User: How does this starting nanobody sit on its target, a universal stress protein?

Nanobody: QVQLVESGGGLVQAGGSLRLSCAVSGRTFSAFTMGWFRQAPGKEREFVAGIGGRGGRTYVADSAKGRFTISRDNAKNSVYLQMDSLKPEDTALYYCAATNYWSSSGKYKPSDFDYWGQGTQVTVSS

Target: MYKHILIPTDGSALSTEGVVNALNLARALGAQVTILTVEEPFHVFAMGAAQVAHNLNEYQDQIRAQAERLLSAAASQAREAGVPCETLRATHEDPYQAIIDAARERHCDLIAMASHGRRGMAAVVLGSQTQKVLAHSTTPVLVYRKKG

Computed backbone of the complex, before any changes:
């Protein structure tokens, strides 16, 4: 029986629905959850830095503040559902690697994630990060799909 | 609400040892990354040592490597900094800090930490 579920979220509609679904599962199992968001390092998105802000510190502060709002909202949902919850934010060039590493670091026995993130929506069956988590994780993975 | 209270600071002779403690209140202590920072007069707050949540890895700044050891006791909601072979350059106000941020590189900045204690003074006489 799963006791500690890692729930990655990037704020997309599907991942937000995934958080609700995973919290319902955690409540049914009596499990705790860790809700994770992954931020990309600035140097990975250098072209974006030239376009969005002339002040690197201001841009990084905005990204951090957005992550904290996202995590705070999810933590409130967990509290309302009676599910023990912790939040985690990480910075990594490859979100899938951060997800796998966080599950190991926090001793999660299940990863529950959306089939697509904020980038994936088109004809692909699974988003690239979800595919990579499935390919590389030794922790069981539950994937939520968009409802038709 | 998370509150951090440092203790164990004081005056010590060069070459001596001191053990700092940080008591952490709140429900999520075991999940936090805990860190020790220090600030000498006229200088910026700098990272000294960190320890990841749930028995995670430890990181120690180069200036303290081999002399300082960080540890945590999740049952007591406490984090410790054992400081050996102290030098006058270690004189500073030492802060305990907590974050839900996790760095895979082990490099931490003050801006990565969300909760801070009031600090405890360490003074190393020559």
């Amino acid at each position: 029986m799963y006791k500690h579920i890692l729930i990655p979220t990037d704020g997309s509609a599907l991942s937000t629905e995934g958080v609700v679904n995973a919290l319902n599962l955690a409540r049914a199992l009596g499990a705790q959850v860790t809700i994770l968001t992954v931020e990309e390092p600035f140097h990975v998105f250098a072209m974006g830095a030239a376009q969005v802000a002339h002040n690197l510190n201001e841009y990084q502060d905005q990204i951090r503040a957005q992550a904290e709002r996202l995590l705070s909202a999810a933590a409130s949902q967990a509290r309302e559902a009676g599910v023990p919850c912790e939040t985690l934010r990480a910075t990594h060039e490859d979100p899938y690697q951060a997800i796998i590493d966080a599950a190991r670091e926090r001793h999660c026995d299940l990863i529950a994630m959306a089939s697509h993130g904020r980038r994936g929506m088109a004809a692909v069956v699974l988003g690239s990060q979800t595919q990579k988590v499935l390919a590389h994780s030794t922790t069981p993975v539950l994937v939520y799909r968009k409802k038709g | 609400q998370v509150q951090l209270v440092e203790s164990g600071g004081g005056l010590v002779q060069a070459g001596g040892s001191l053990r700092l403690s940080c008591a952490v209140s709140g429900r999520t202590f075991s999940a936090f990354t805990m860190g020790w920072f220090r600030q000498a007069p006229g200088k910026e707050r700098e990272f000294v040592a960190g320890i990841g949540g749930r028995g995670g890895r430890t990181y120690v700044a180069d200036s303290a490597k081999g002399r300082f050891t960080i540890s945590r006791d999740n049952a007591k909601n406490s984090v410790y900094l054992q400081m050996d072979s102290l030098k006058p350059e270690d004189t500073a106000l030492y802060y305990c800090a907590a974050t839900n941020y996790w760095s895979s590189s082990g490099k931490y900045k003050p801006s990565d930490f969300d909760y801070w204690g009031q600090g405890t003074q360490v003074t190393v006489s020559s």

Advisor: Its CDR3 loop lies along a target strand, where binder Asn100 and Trp102 pair backbones with target Arg89. From CDR1 and CDR2, Ala31 and Arg54 reach target Glu86 and Arg106. Numbering is sequential along each chain, not an antibody scheme. All structures and outcomes here come from comparing computed models, not from measurement. The starting design is the reference until a variant outdoes it.

User: Binder Asp112 hydrogen-bonds through its backbone to target Arg89. What does Asp112Leu do?

Advisor: It comes out behind in the prediction, with no reliable placement on the target. Leucine has the same backbone, so the cost may lie in losing a negative charge near target arginines.

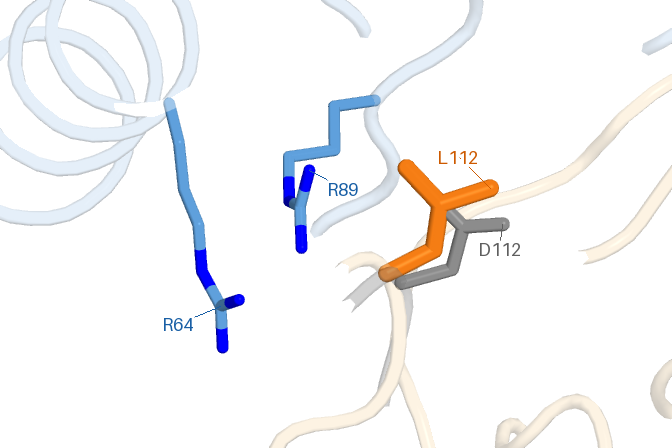
Asp112Leu near target Arg64 and Arg89, with the old side chain gray, the new one orange and target residues blue. Dashes in these pictures mark polar contacts in a single prediction; a bond that most other predictions lack is treated as absent in the text.

User: And Gly56Val, where the glycine only grazes target Glu105?

Advisor: This variant also falls behind, and its pose is uncertain. CDR2 may need glycine's flexibility or small size here.

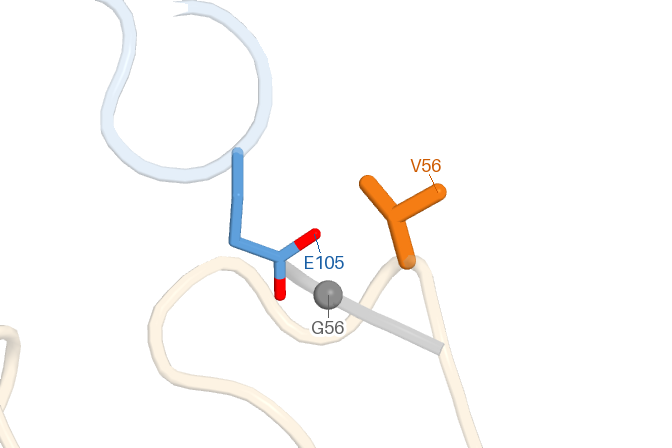
Gly56Val laid onto the earlier design's pose, beside target Glu105.

User: Besides pairing with the strand, binder Trp102 rests against target Leu88, Asp101 and Ala102. What about Trp102Val?

Advisor: It comes out about level, so the reference stays. Valine keeps the backbone pairing and target Leu88 but loses the other packing, while binder Ser104 gains contact with target His92. A smaller hydrophobic residue suited to strands apparently suffices.

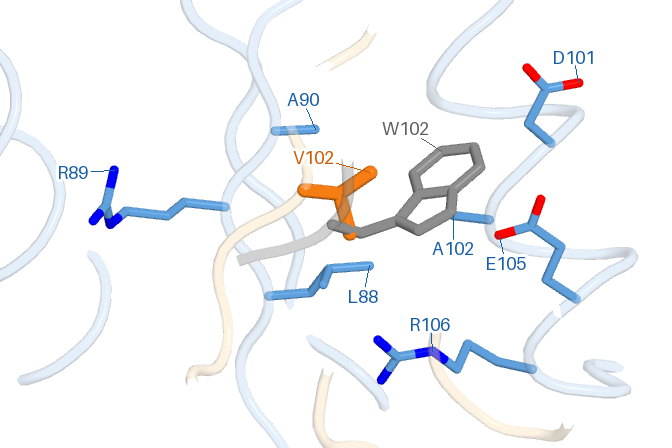
Trp102Val among target Leu88, Arg89, Asp101 and Ala102.

User: Binder Ala31 touches target Glu86 and bonds through its backbone to target Arg106, while binder Ser111 brushes target Arg64. How does Ala31Lys + Ser111Gly fare?

Advisor: The prediction puts it far behind, without a dependable pose. Lysine might crowd its site, or glycine might loosen CDR3, but their effects cannot be separated.

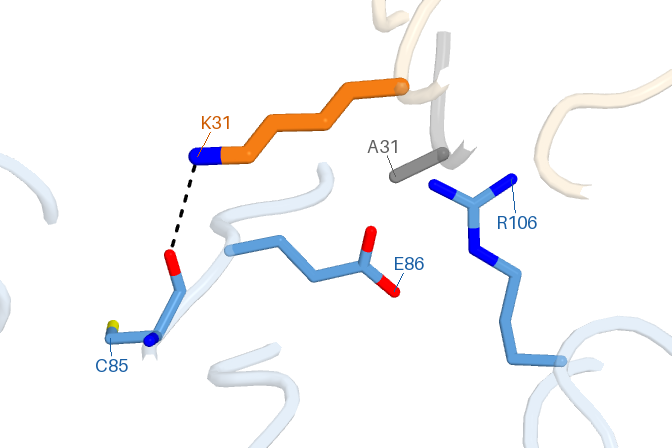
Ala31Lys beside target Cys85, Glu86 and Arg106.

User: Binder Asn100 hydrogen-bonds to target Thr87 alongside its backbone pairing. What happens with Asn100Ile?

Advisor: It lands far behind, and no convincing complex emerges. Isoleucine's side chain cannot hydrogen-bond, which suggests that asparagine's amide helps align CDR3 with the strand.

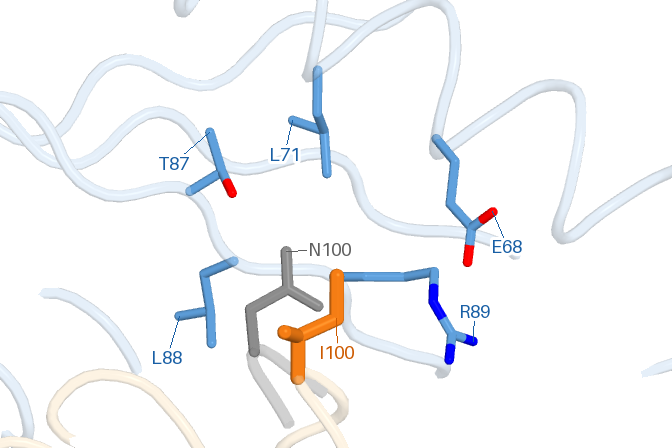
Asn100Ile facing target Thr87, Leu88 and Arg89.

User: What if Trp102Asn replaces the ring that lies against target Leu88, Asp101 and Ala102?

Advisor: That comes out behind, with its placement unresolved. Since valine is tolerated, the likely problem is putting a polar group against the target's leucine, more than losing size.

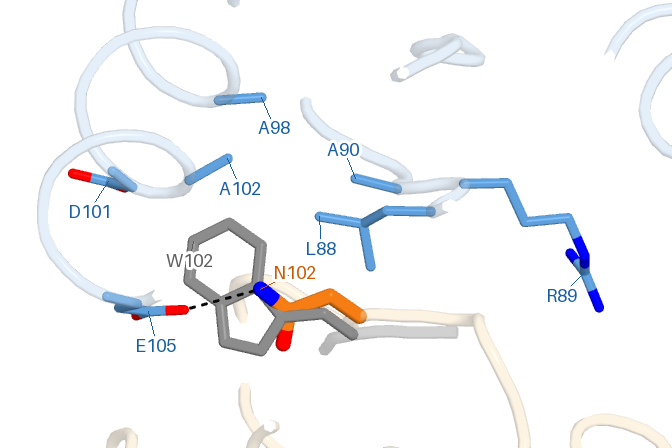
Trp102Asn among target Leu88, Ala98, Asp101 and Ala102.

User: How about Asp112Phe, at the position whose backbone bonds to target Arg89?

Advisor: It trails far behind in the prediction and lacks a trustworthy pose. Like leucine, phenylalanine probably suits these charged surroundings poorly, and its bulk may add to the cost.

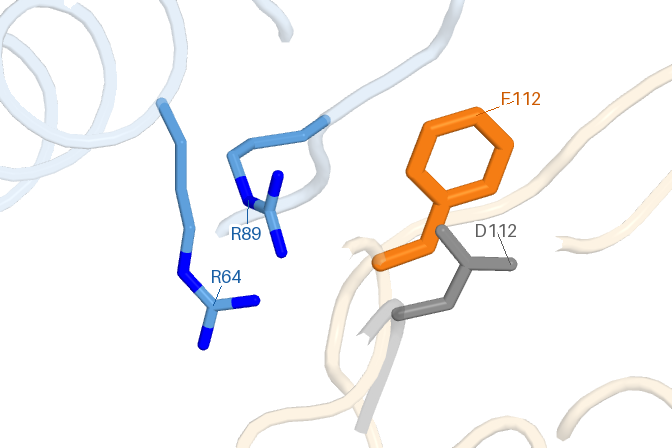
Asp112Phe near target Arg64 and Arg89.

User: Binder Thr33 makes only glancing contact with target Arg106. Does Thr33Ile matter?

Advisor: It finishes roughly even with the reference and is not kept. Isoleucine just skims target Leu88, so neither side chain seems to contribute much.

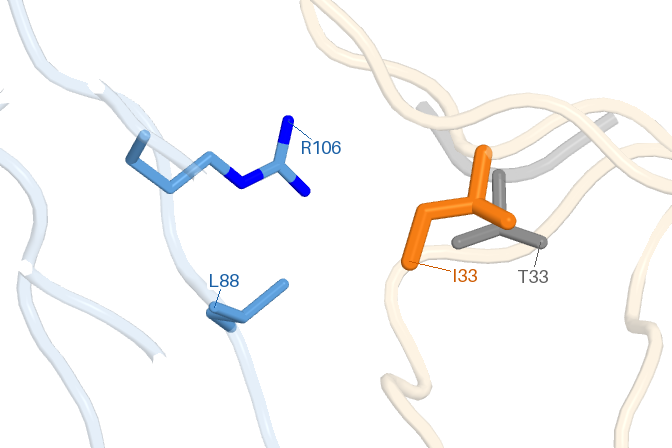
Thr33Ile near target Leu88 and Arg106.

User: And Trp102His, which offers a different ring where tryptophan meets target Leu88, Asp101 and Ala102?

Advisor: Histidine comes out behind, with no settled pose. Taken with valine and asparagine, this suggests that hydrophobic character matters more here than having a ring.

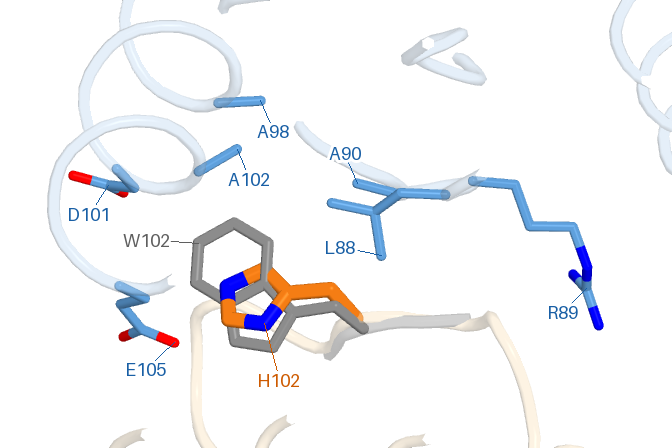
Trp102His among target Leu88, Ala90, Asp101 and Ala102.

User: Binder Ser111 hardly reaches target Arg64. What does Ser111Arg do?

Advisor: It comes out ahead in the prediction and becomes the reference. Arginine forms a salt bridge with target Asp61, lies against target Asn57 and hydrogen-bonds to that residue's backbone. Its own backbone bonds to target Arg64. Reaching this helix apparently outweighs sitting near Arg64's like charge.

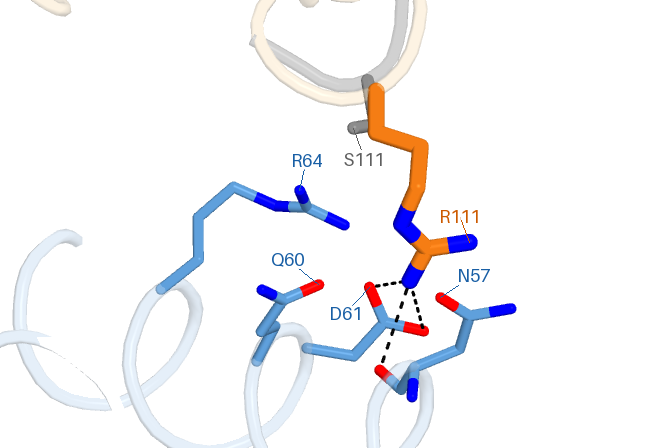
Ser111Arg beside target Asn57, Gln60, Asp61 and Arg64.

User: Binder Phe29 has no consistent target contact, while Ala31 meets target Glu86 and Arg106. What about Phe29Lys + Ala31Ile?

Advisor: The pair moves ahead, and both replacements join Ser111Arg in the reference. The pose shifts: Lys29 takes over the packing against target Glu86 and the backbone bond to target Arg106, which Ile31 only grazes. Binder Arg27 gains a salt bridge to target Glu86, and binder Phe32 settles against target Leu88 and Glu105. Binder Arg54 lets go of target Gln32 and Glu86. The gain may come from reseating CDR1, though neither replacement can be credited alone.

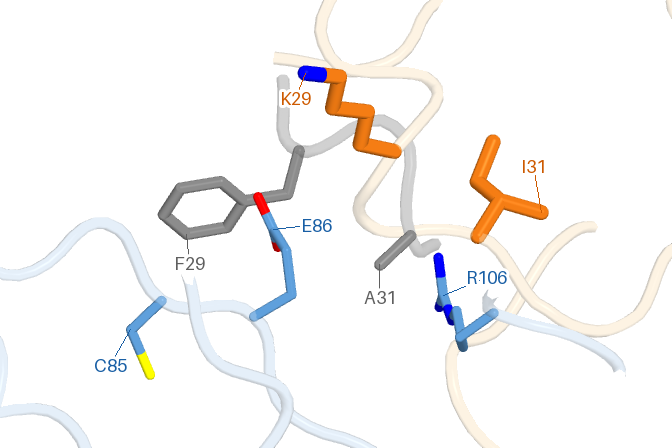
Phe29Lys + Ala31Ile near target Cys85, Glu86 and Arg106.

User: Binder Gly53 brushes target Glu105, and binder Asn100 now bonds to target Thr87's side chain and backbone while pairing with target Arg89. How does Gly53His + Asn100Gln do?

Advisor: It drops far behind, with no reliable pose. The longer amide may overshoot its partner, or histidine may crowd CDR2; either or both could be responsible.

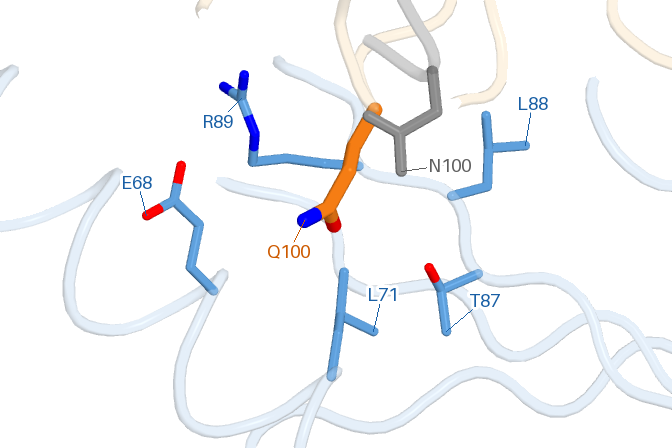
Asn100Gln facing target Thr87, Leu88 and Arg89.

User: Binder Ser30 lightly touches target Glu86, and binder Phe32 nestles against target Leu88, Glu105 and Arg106. What comes of Ser30Leu + Phe32Leu?

Advisor: The prediction leaves it far behind and cannot place it with confidence. The ring's broader contact makes its loss the likelier cause, although this pair alone cannot show that.

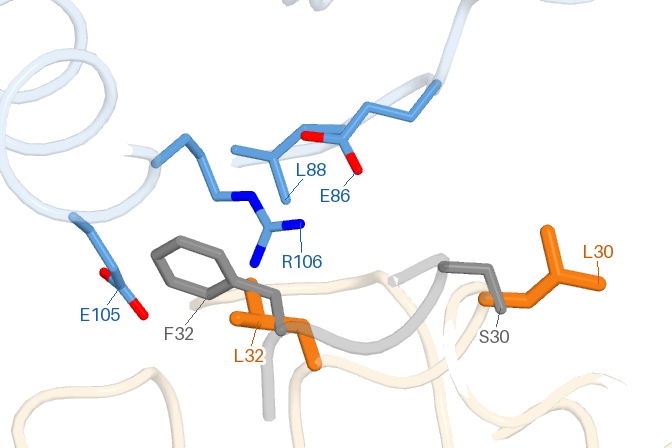
Ser30Leu + Phe32Leu near target Glu86, Leu88, Glu105 and Arg106.

User: Binder Lys29 contacts target Glu86 and Arg106, while binder Ser104 pairs backbones with target Thr91 and touches target His92. And Lys29Arg + Ser104Leu?

Advisor: That comes out far behind. Arg29 bonds to target Gln32 instead, and Leu104 keeps target His92 but loses the backbone pairing. Binder Arg27 loses its salt bridge, and binder Asn100 its bond to target Thr87's backbone. Both ends of the strand contact seem disturbed, with neither replacement's share isolated.

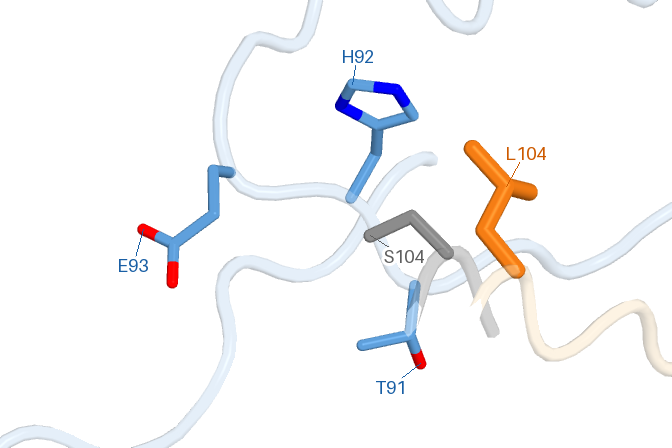
Ser104Leu beside target Thr91, His92 and Glu93.

User: Binder Tyr101 covers target Arg89, Ala90 and Thr91 and hydrogen-bonds to that threonine. What does Tyr101Phe change?

Advisor: It falls behind. The ring keeps its packing, but the hydrogen bond disappears, and binder Lys29 comes off target Glu86. A new bond from binder Ser104 to target Thr91's backbone apparently does not make up for the missing hydroxyl.

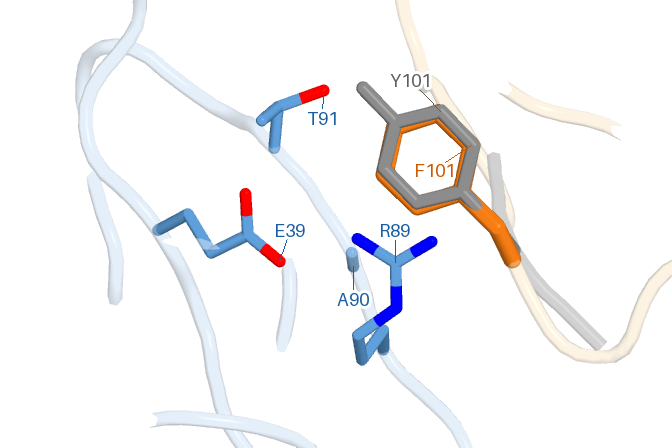
Tyr101Phe beside target Arg89, Ala90 and Thr91.

User: What about Phe32Leu alone, where the ring meets target Leu88, Glu105 and Arg106?

Advisor: It ends up far behind, again without a dependable pose, so this replacement is damaging even without Ser30Leu. A broad, flat ring probably fills the site in a way leucine cannot.

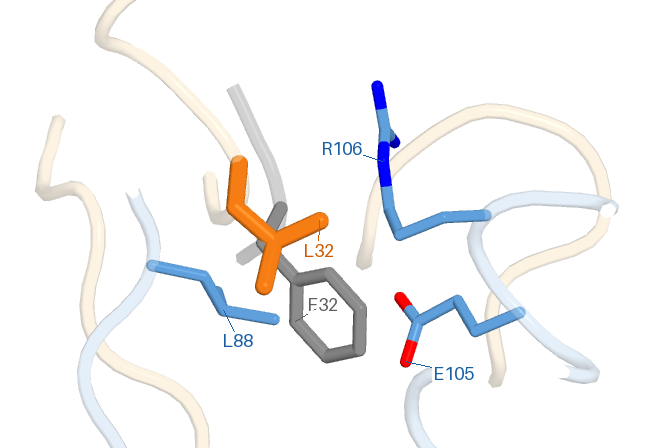
Phe32Leu among target Leu88, Glu105 and Arg106.

User: Binder Arg27 forms a salt bridge with target Glu86 and bonds to target Cys85's backbone. How does Arg27Trp compare?

Advisor: It comes out behind in the prediction. Tryptophan finds no lasting contact, and binder Lys29 loses its packing on target Glu86. That acidic spot likely prefers a positive partner.

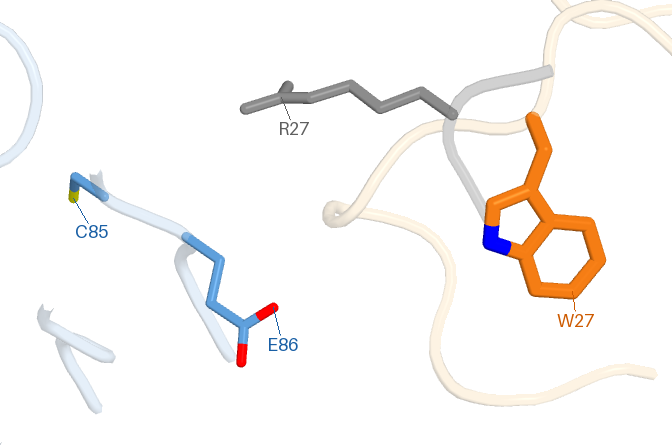
Arg27Trp near target Cys85 and Glu86.

User: Binder Gly52 has no regular contact with the target. What happens with Gly52Ser?

Advisor: It comes out ahead and is carried forward. Serine makes no steady contact either, but its neighbours do: binder Arg54 gains hydrogen bonds to target His107 and the backbone of target Arg104, and binder Arg57 gains a salt bridge with target Asp101. Binder Gly55 loses its backbone bond to target Glu105. Serine may act indirectly, favoring a CDR2 shape that presents these arginines to the target.

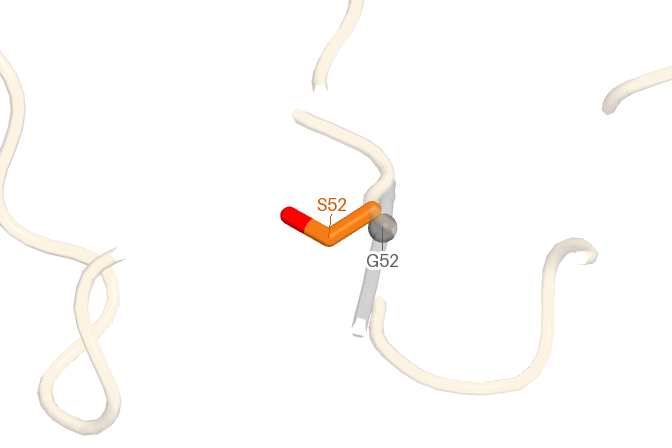
Gly52Ser, with no target residue close enough to be drawn.

User: Which design is best overall?

Advisor: The one carrying Phe29Lys + Ala31Ile + Gly52Ser + Ser111Arg, which comes out far ahead of the start and has a confidently predicted interface.

Its sequence: QVQLVESGGGLVQAGGSLRLSCAVSGRTKSIFTMGWFRQAPGKEREFVAGISGRGGRTYVADSAKGRFTISRDNAKNSVYLQMDSLKPEDTALYYCAATNYWSSSGKYKPRDFDYWGQGTQVTVSS

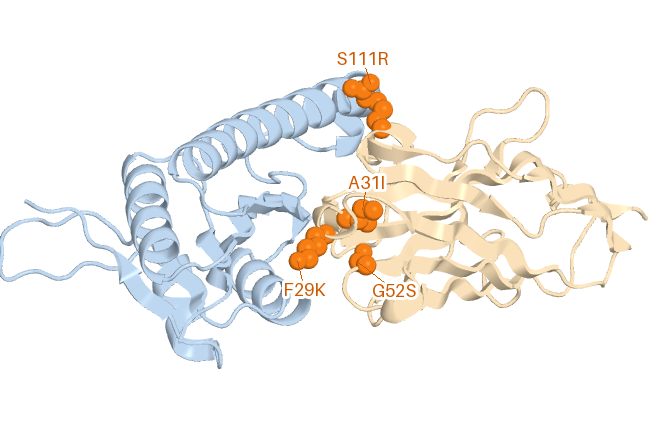
The whole final complex, with the target pale blue, the binder pale orange and side chains that differ from the start as orange spheres.

User: What does this target want from a binder?

Advisor: The predictions favor a CDR3 that pairs backbones with target Arg89 and Thr91 through binder positions 100, 102 and 104. Along that strand, they prefer asparagine at 100 to bond with target Thr87, tyrosine with its hydroxyl at 101, and a hydrophobic residue at 102, where valine does about as well as tryptophan in the starting design.

Around this core, they favor positive side chains facing the target's acids: binder Arg27 and Lys29 at Glu86, binder Arg57 at Asp101 and Glu105, and binder Arg111 at Asp61. They also favor binder Phe32's ring against target Leu88 and Glu105, and serine at binder position 52, probably for loop shape.

On the binder, the predictions argue against leucine at 32, isoleucine at 100, polar replacements at 102, hydrophobic replacements for Asp112, valine for Gly56 and tryptophan for Arg27. Positions 56 and 112 show little side-chain contact with the target, so a sparse contact is no guarantee that a residue is free to change.